The target is a VOC domain-containing protein from Actinomycetes, with this sequence: MGETGAVPTITGFDHVALTVADLSVSVPFYTALWGLPPVASMNDGSFRRQVIALPGGTNLGLTEHDRAGAGFDPTAAGLDHIGFAVADRDELATWVRHLDGLGIEHSGPVEADYGVAVSFTDPDGVALELFVGRRAT

The starting binder is this nanobody: QLQLVESGGGLVQAGGSMRLSCAASGTGGIGLMGWHRQAPGKQRELVAKILAKYTYYDDSVKGRFTISRDNTKNTVYLQMNSLKVEDTAVYYCAAWVFKGGVTKYWGQGTQVTVSS

The predicted pose of the binder on its target:
């Protein structure tokens, strides 16, 4: 049966929206982390959202809802973490110095067979990871 | 385990200047620091915040107030120029420590009174 070759396409990962407890904390955090200010804002009367364009063209939405929900839990079904691609180990080392300069606690580089990662969290405890992948040999 | 101690408040005439300081002691790296104020009968409101080289100001103080930070002393400053009677408030230092999320710390507050 010929179901091969007919899958519709996407052009990539477009955006992620996170719920945040306090935009006045999360916006400075992500602006300083990426060096990029929000590019759009939205307010529908029940939430406020700021949109940060990430390096590489993906967008990150930060949403503060009027009604508070449960905090982030990576062991709950849903989002475990977000990984961001970093070009190489030298750039990852630069990222470690950047995180240190911002006063953000992190794991430092952790080696594994599939690559090297630096793990940290945002103000709401969302698990974030800077990752350099291992090339296939 | 972070302690914040404000200083520099007091009485000043309208049009005058004043500099507030807030020294932090305790844990290591401090992420976001800032100042809030609370006038009598009002809610505590943002005045200014600083994270690394990025500064944020409430519109009511832009151009008059300058926040700065000395990371070697773990101290944040608020330079207040062209003071108005409506700037009268208790000013609170705040710090946010980014460790496994965020923990927010407040100082005890320092009174700023602007007389006409």
């Amino acid at each position: 049966m010929g179901e091969t070759g007919a899958v519709p396409t996407i052009t990539g990962f477009d955006h992620v929206a996170l719920t945040v407890a306090d935009l006045s904390v999360s916006v400075p955090f992500y602006t300083a982390l990426w060096g990029l200010p929000p590019v759009a804002s939205m307010n529908d009367g029940s939430f406020r959202r700021q949109v940060i364009a990430l390096p590489g063209g993906t967008n990150l939405g930060l949403t503060e809802h009027d009604r508070a929900g449960a905090g982030f839990d990576p062991t709950a079904a849903g989002l475990d973490h977000i990984g961001f691609a970093v070009a190489d180990r030298d750039e990852l080392a630069t990222w470690v110095r950047h995180l240190d300069g911002l006063g953000i606690e992190h794991s430092g580089p952790v080696e594994a067979d599939y690559g090297v990662a630096v793990s940290f969290t945002d103000p709401d405890g969302v698990a974030l990871e800077l990752f350099v992948g291992r090339r296939a040999t | 385990q972070l302690q914040l101690v404000e200083s520099g408040g007091g009485l000043v005439q309208a049009g005058g200047s004043m500099r507030l300081s807030c020294a932090a002691s305790g844990t290591g790296g401090i992420g976001l620091m800032g100042w809030h104020r609370q006038a009598p009968g009002k809610q505590r409101e943002l005045v200014a915040k600083i994270l690394a080289k990025y500064t944020y100001y409430d519109d009511s103080v832009k151009g008059r107030f300058t926040i700065s930070r000395d990371n070697t002393k773990n101290t944040v400053y608020l330079q207040m120029n062209s003071l108005k009677v409506e700037d009268t408030a208790v000013y609170y230092c705040a710090a946010w420590v980014f460790k496994g999320g965020v923990t927010k710390y407040w100082g005890q507050g320092t009174q700023v009174t602007v007389s006409s």

All the structures and binding changes here are computed predictions, not experimental observations.

The first mutant carries Tyr56Thr in CDR2 and Gly101Lys in CDR3, numbering sequentially along each chain. Following these edits, the nanobody is predicted to bind far more weakly. In the starting design, Tyr56 rests against the target's helical Pro28, and the backbone of Gly101 hydrogen-bonds to the target's Thr121. The mutant has no reliable pose, so we cannot say which edit does the damage. The start remains the working design.

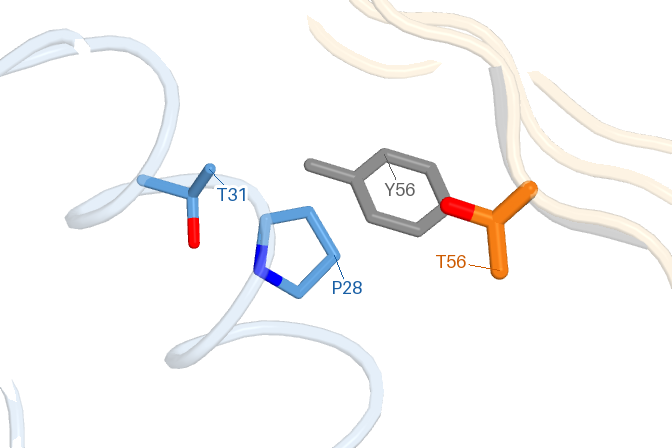
Tyr56Thr is laid onto the earlier pose, with the old side chain in gray, the new one in orange, and target Pro28 and Thr31 in blue. Each close-up shows one of several predicted models, with close polar atoms joined by dashes; some don't hold up in repeat predictions, and the text doesn't count them.

If Gly29Phe and Gly101Trp are tested together, they should come out far behind the working design. Gly29, in CDR1, only grazes the target's Gly103. With two glycines turned into large aromatics, the binder cannot be placed with confidence. Crowding is a possible cause, at either site.

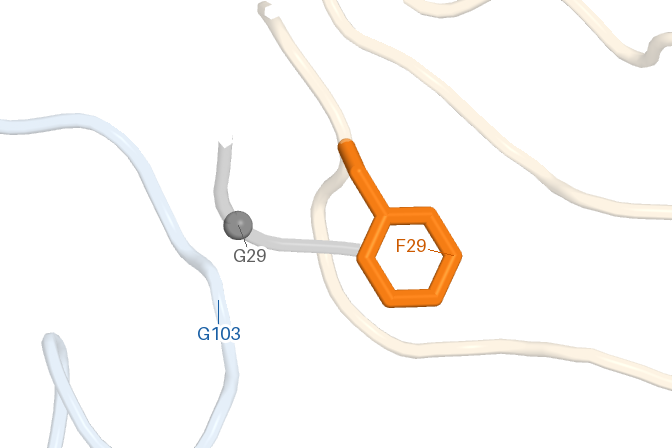
Gly29Phe is laid onto the earlier pose beside target Gly103.

Predicted binding after Lys49Leu and Val102Leu: greatly reduced. Lys49, in CDR2, hydrogen-bonds to both the backbone and side chain of the target's Ser24, which a leucine side chain cannot do. Val102, in CDR3, lies against the target's Pro123 and pairs with it backbone to backbone. No dependable pose emerges to show what survives.

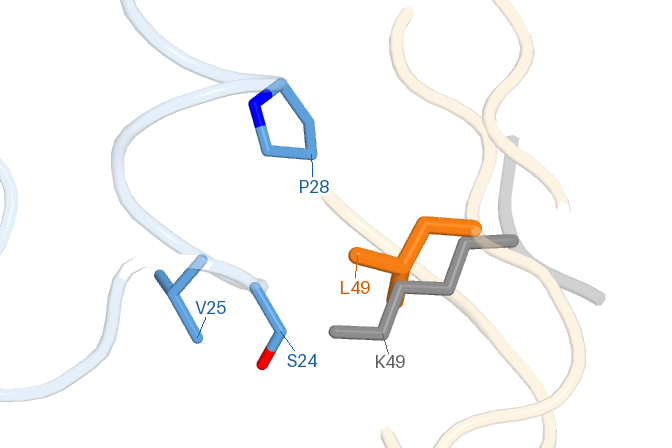
Lys49Leu is shown with target Ser24, Val25 and Pro28.

The modelled effect of Gly101Gln with Val102Phe is strongly detrimental. These neighbors normally hold CDR3 against the target's Thr121 and Pro123, and the mutant's placement is uncertain. Backbone hydrogen bonds need a close approach, which larger side chains may prevent.

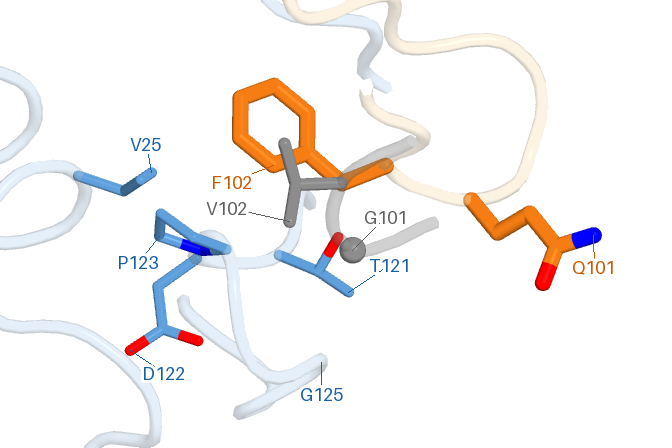
Gly101Gln and Val102Phe are overlaid on the earlier pose near target Val25, Thr121 and Pro123.

Following Tyr56Arg and Gly101Glu, the nanobody is expected to bind much more weakly. One charge replaces the ring on the target's nonpolar Pro28, and another replaces the glycine at the target's Thr121. Either could be a poor match, but there is no trustworthy pose to check.

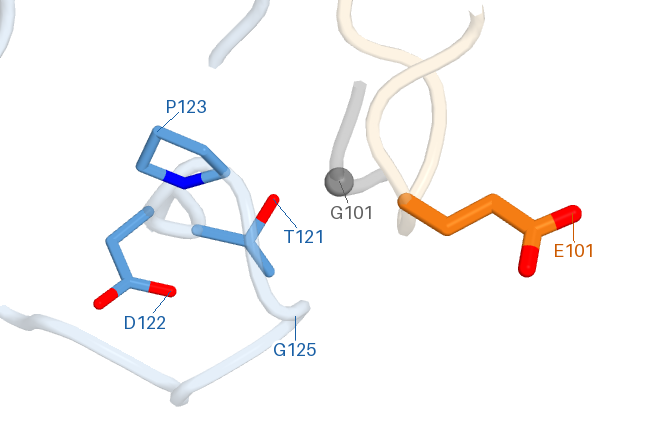
Gly101Glu is overlaid on the earlier pose near target Thr121, Asp122 and Pro123.

If we test Gly31Ser with Tyr56Asn, the mutant is predicted to fall far behind the working design. Gly31, in CDR1, brushes the target's Leu102 and Gly103, and the new contacts cannot be assigned. Losing the ring at binder position 56 is a plausible cause, though it has only been removed alongside another edit.

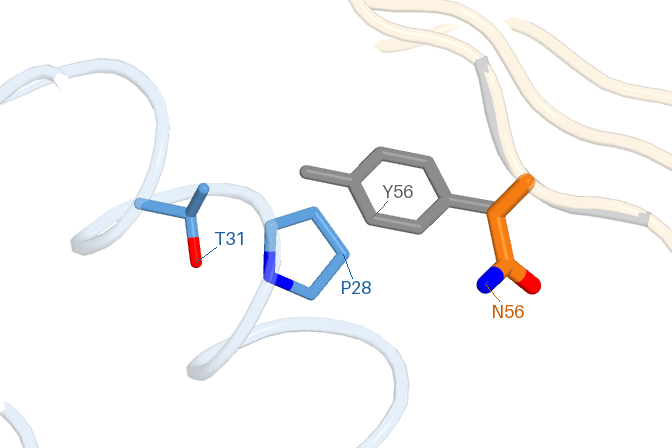
Tyr56Asn is laid onto the earlier pose beside target Pro28 and Thr31.

Computed binding after Gly29Lys and Trp96Tyr: greatly improved. Where glycine hardly reached the target, Lys29 now lies against the target's Gly103 and hydrogen-bonds to the backbone of its Asp100. In CDR3, the smaller Tyr96 keeps tryptophan's contact with the target's Val25, and the binder's Leu32 now reaches that valine too. Lysine's reach and a snugger hydrophobic fit may both contribute. Both edits enter the working design.

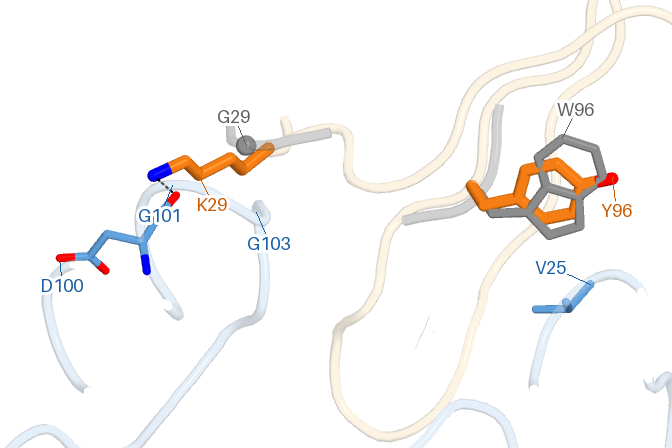
Gly29Lys and Trp96Tyr are shown with target Val25, Asp100 and Gly103.

The predicted effect of Gly100Lys with Val102Ser is severely detrimental. The binder's Gly100, like its neighbor Gly101, uses its backbone to hydrogen-bond to the target's Thr121. This mutant adds bulk and charge there while making the side chain against the target's Pro123 polar, and it finds no convincing pose.

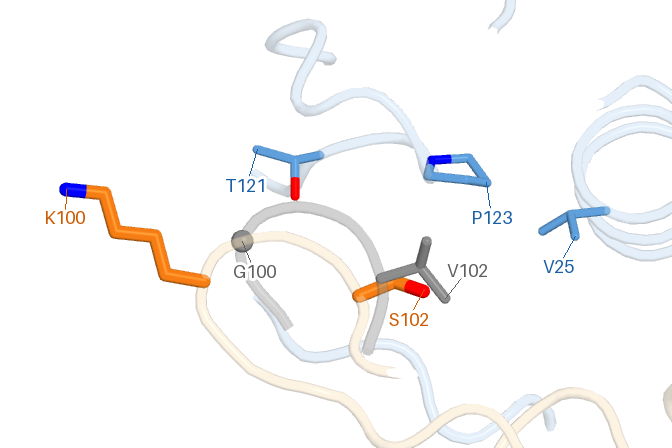
Gly100Lys and Val102Ser are overlaid on the earlier pose with target Val25, Thr121 and Pro123.

Following Gly100Arg alone, the nanobody is modelled to bind far more weakly. It adopts a different pose, in which Arg100 has no bond to the target's Thr121 and only skims its Val110 and Tyr114. This suggests that a long, positive side chain fits poorly at this point in CDR3.

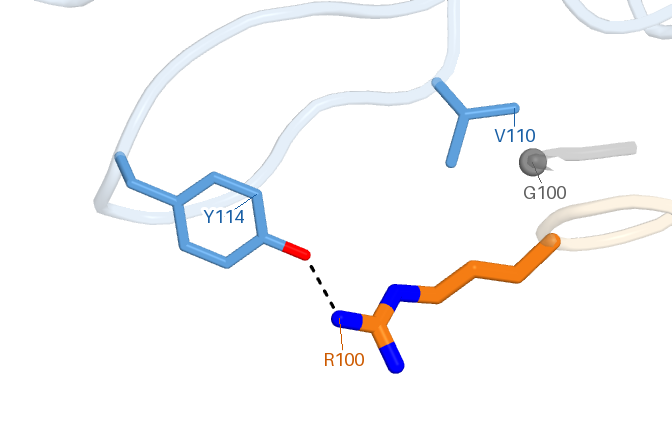
Gly100Arg is shown near target Val110 and Tyr114, with the old binder laid onto the new pose.

If Ile30Tyr is tested, it should finish far behind the working design. Ile30, in CDR1, lightly touches the target's Leu102 and Gly103, and tyrosine keeps only the first of these contacts. Next door, the binder's Lys29 loses its hydrogen bond to the target's Asp100, so isoleucine may matter mainly for shaping the loop.

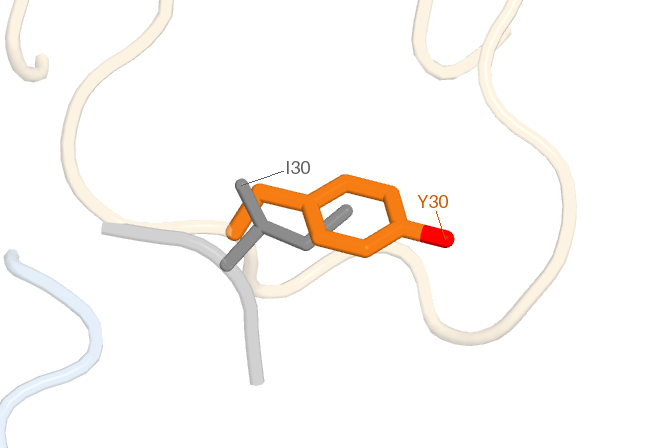
Ile30Tyr is shown with no target residue close enough to draw.

Expected binding after Tyr56Phe: improved. In the working design, Tyr56 sits against the target's Pro28 and Thr31, and phenylalanine keeps both contacts. Only the hydroxyl goes. Perhaps a plain ring suits this largely nonpolar patch of helix, though the contacts themselves do not explain the gain. Phe56 joins the working design.

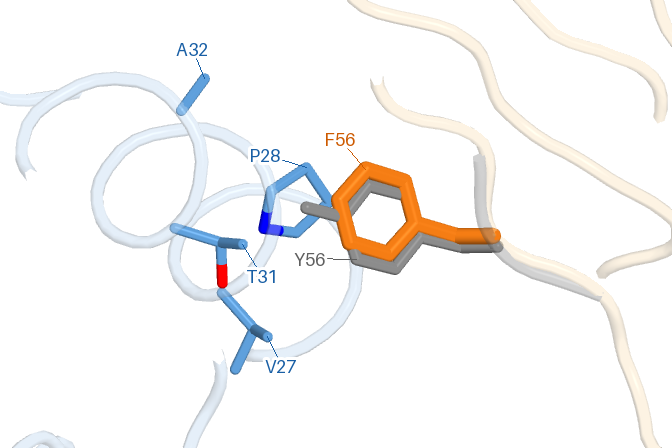
Tyr56Phe is shown with target Val27, Pro28, Thr31 and Ala32.

The computed effect of Lys99Arg with Gly100Gln is roughly neutral. In CDR3, Arg99 still leans on the target's Glu105 but lacks lysine's salt bridge, while Gln100 preserves the backbone bond to the target's Thr121. So binder position 100 can accept a side chain, at least in this pairing. Neither edit is kept.

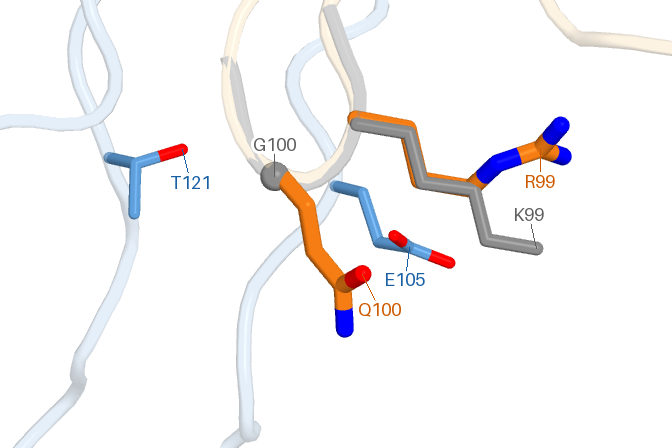
Lys99Arg and Gly100Gln are shown with target Glu105 and Thr121.

Following Gly100Asn, the nanobody is predicted to bind much more weakly. The pose changes, the bond from this position to the target's Thr121 disappears, and Asn100 finds no lasting partner. Size alone is an unlikely explanation, since the larger glutamine has just been accommodated.

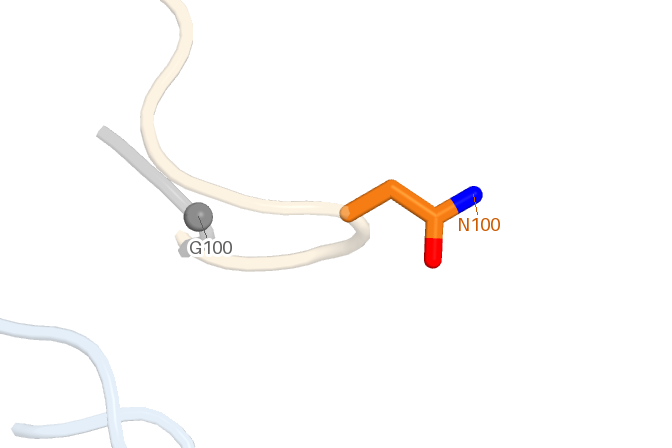
Gly100Asn is shown with the old binder laid onto the new pose and no target residue near enough to draw.

If Lys53Glu and Gly100Asn are tested together, they should come out ahead of the working design. Here Asn100 holds the backbone bond to the target's Thr121. The binder's Phe98 gains contact with the target's Val25, while Lys99 loses its salt bridge to the target's Glu105. Only Lys53Glu separates this mutant from the previous one, so it makes the difference when Asn100 is present. Yet neither lysine nor glutamate at this CDR2 position steadily touches the target, which leaves the reason unexplained. Both edits pass into the working design.

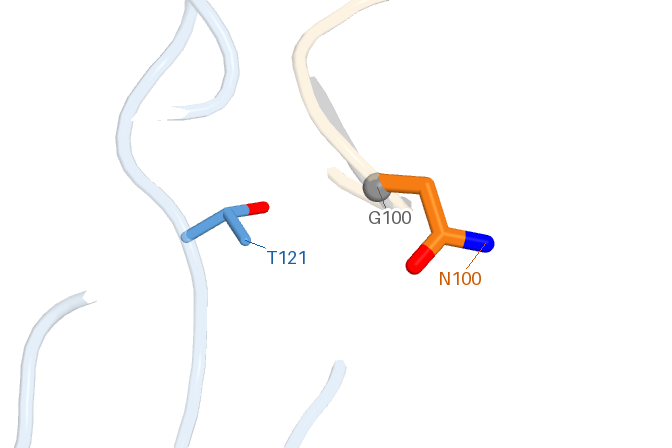
Gly100Asn is shown with target Thr121.

Modelled binding after Gly31Phe and Asn100Thr: sharply reduced. Phe31 extends toward the target's Val25 and Phe29 but makes only glancing contacts. Meanwhile, binder positions 100 and 101 both lose their bonds to the target's Thr121. The binder's Phe98 shifts onto the target's Thr121 and Asp122, giving up Val25 and its backbone pairing with Glu105. Either edit could be unsettling CDR3.

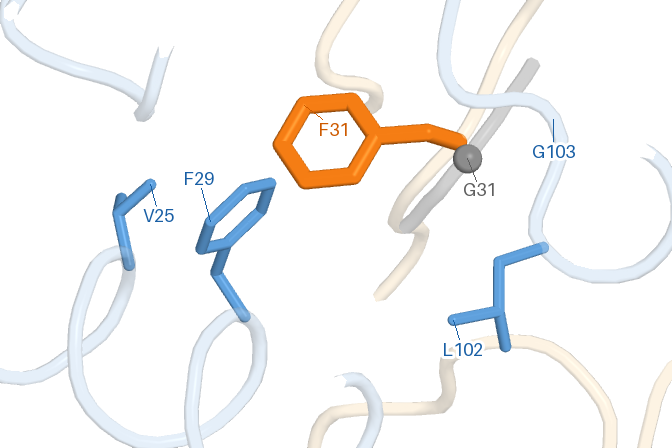
Gly31Phe is shown with target Val25, Phe29, Leu102 and Gly103.

The expected effect of Lys49Arg with Phe56Tyr is strongly detrimental. Arg49 still touches the target's Ser24 and bonds to its backbone, but the bond to the serine side chain is gone. The restored Tyr56 no longer holds on to the target's Pro28 and Thr31. Tyrosine made those contacts earlier, so the bulkier arginine may be displacing this side of the binder.

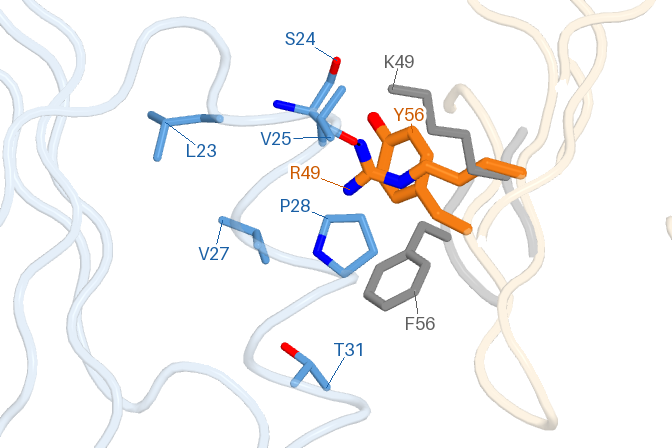
Lys49Arg and Phe56Tyr are shown with target residues including Ser24, Pro28 and Thr31.

Following Lys29Ser and Val102Ser, the nanobody is predicted to bind more weakly. Ser29 touches the target's Gly103, as Lys29 does in the working design. Ser102 keeps valine's contacts with the target's Pro123 and even adds a hydrogen bond to its backbone. The contacts offer no clear explanation, though the smaller serines may bury less nonpolar surface. Neither edit is kept.

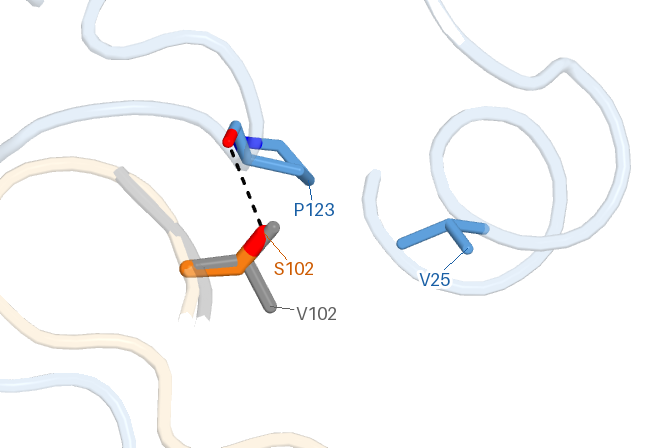
Val102Ser is shown with target Val25 and Pro123.

The best design in the series combines Gly29Lys, Lys53Glu, Tyr56Phe, Trp96Tyr and Gly100Asn. Its interface is modelled with confidence, and it is predicted to bind far better than the start. Here is its sequence: QLQLVESGGGLVQAGGSMRLSCAASGTGKIGLMGWHRQAPGKQRELVAKILAEYTFYDDSVKGRFTISRDNTKNTVYLQMNSLKVEDTAVYYCAAYVFKNGVTKYWGQGTQVTVSS

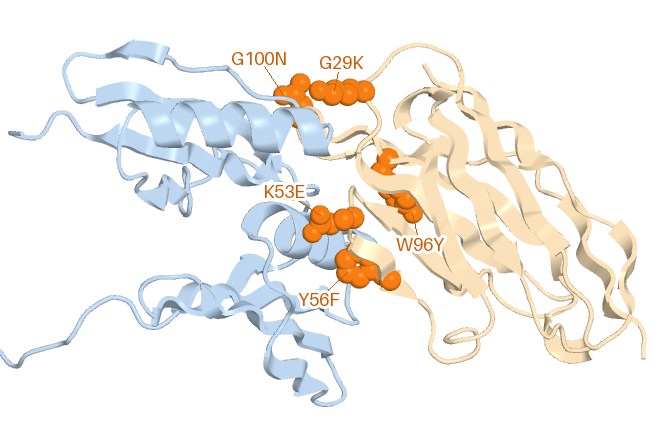
The whole final complex is shown with the target in pale blue, the binder in pale orange, and side chains that differ from the start as orange spheres.

So what does this target want from a binder? Along its helix from Ser24 to Ala32, the predictions favor nonpolar and aromatic cover, supplied by the binder's Leu32, Leu51, Tyr54, Phe56 and Tyr96. Phenylalanine is preferred over tyrosine at 56, and Lys49 provides the hydrogen bonds to the target's Ser24. The binder's Phe98, never varied here, bridges that helix and the target's loop residues Ile104, Glu105 and Pro123.

At the target's Thr121 and Pro123, the predictions favor a close CDR3 backbone, with glycine at binder position 101 and valine at 102. Position 100 depends on context, and asparagine is favored there only alongside Glu53. In CDR1, they favor Ile30 over tyrosine, and Lys29, whose gain came jointly with Tyr96.

They argue against long positive side chains at binder position 100. With less certainty, because these edits came in pairs, they also argue against enlarging Gly31 or Gly101, replacing Lys49 or Val102, and removing the ring at 56.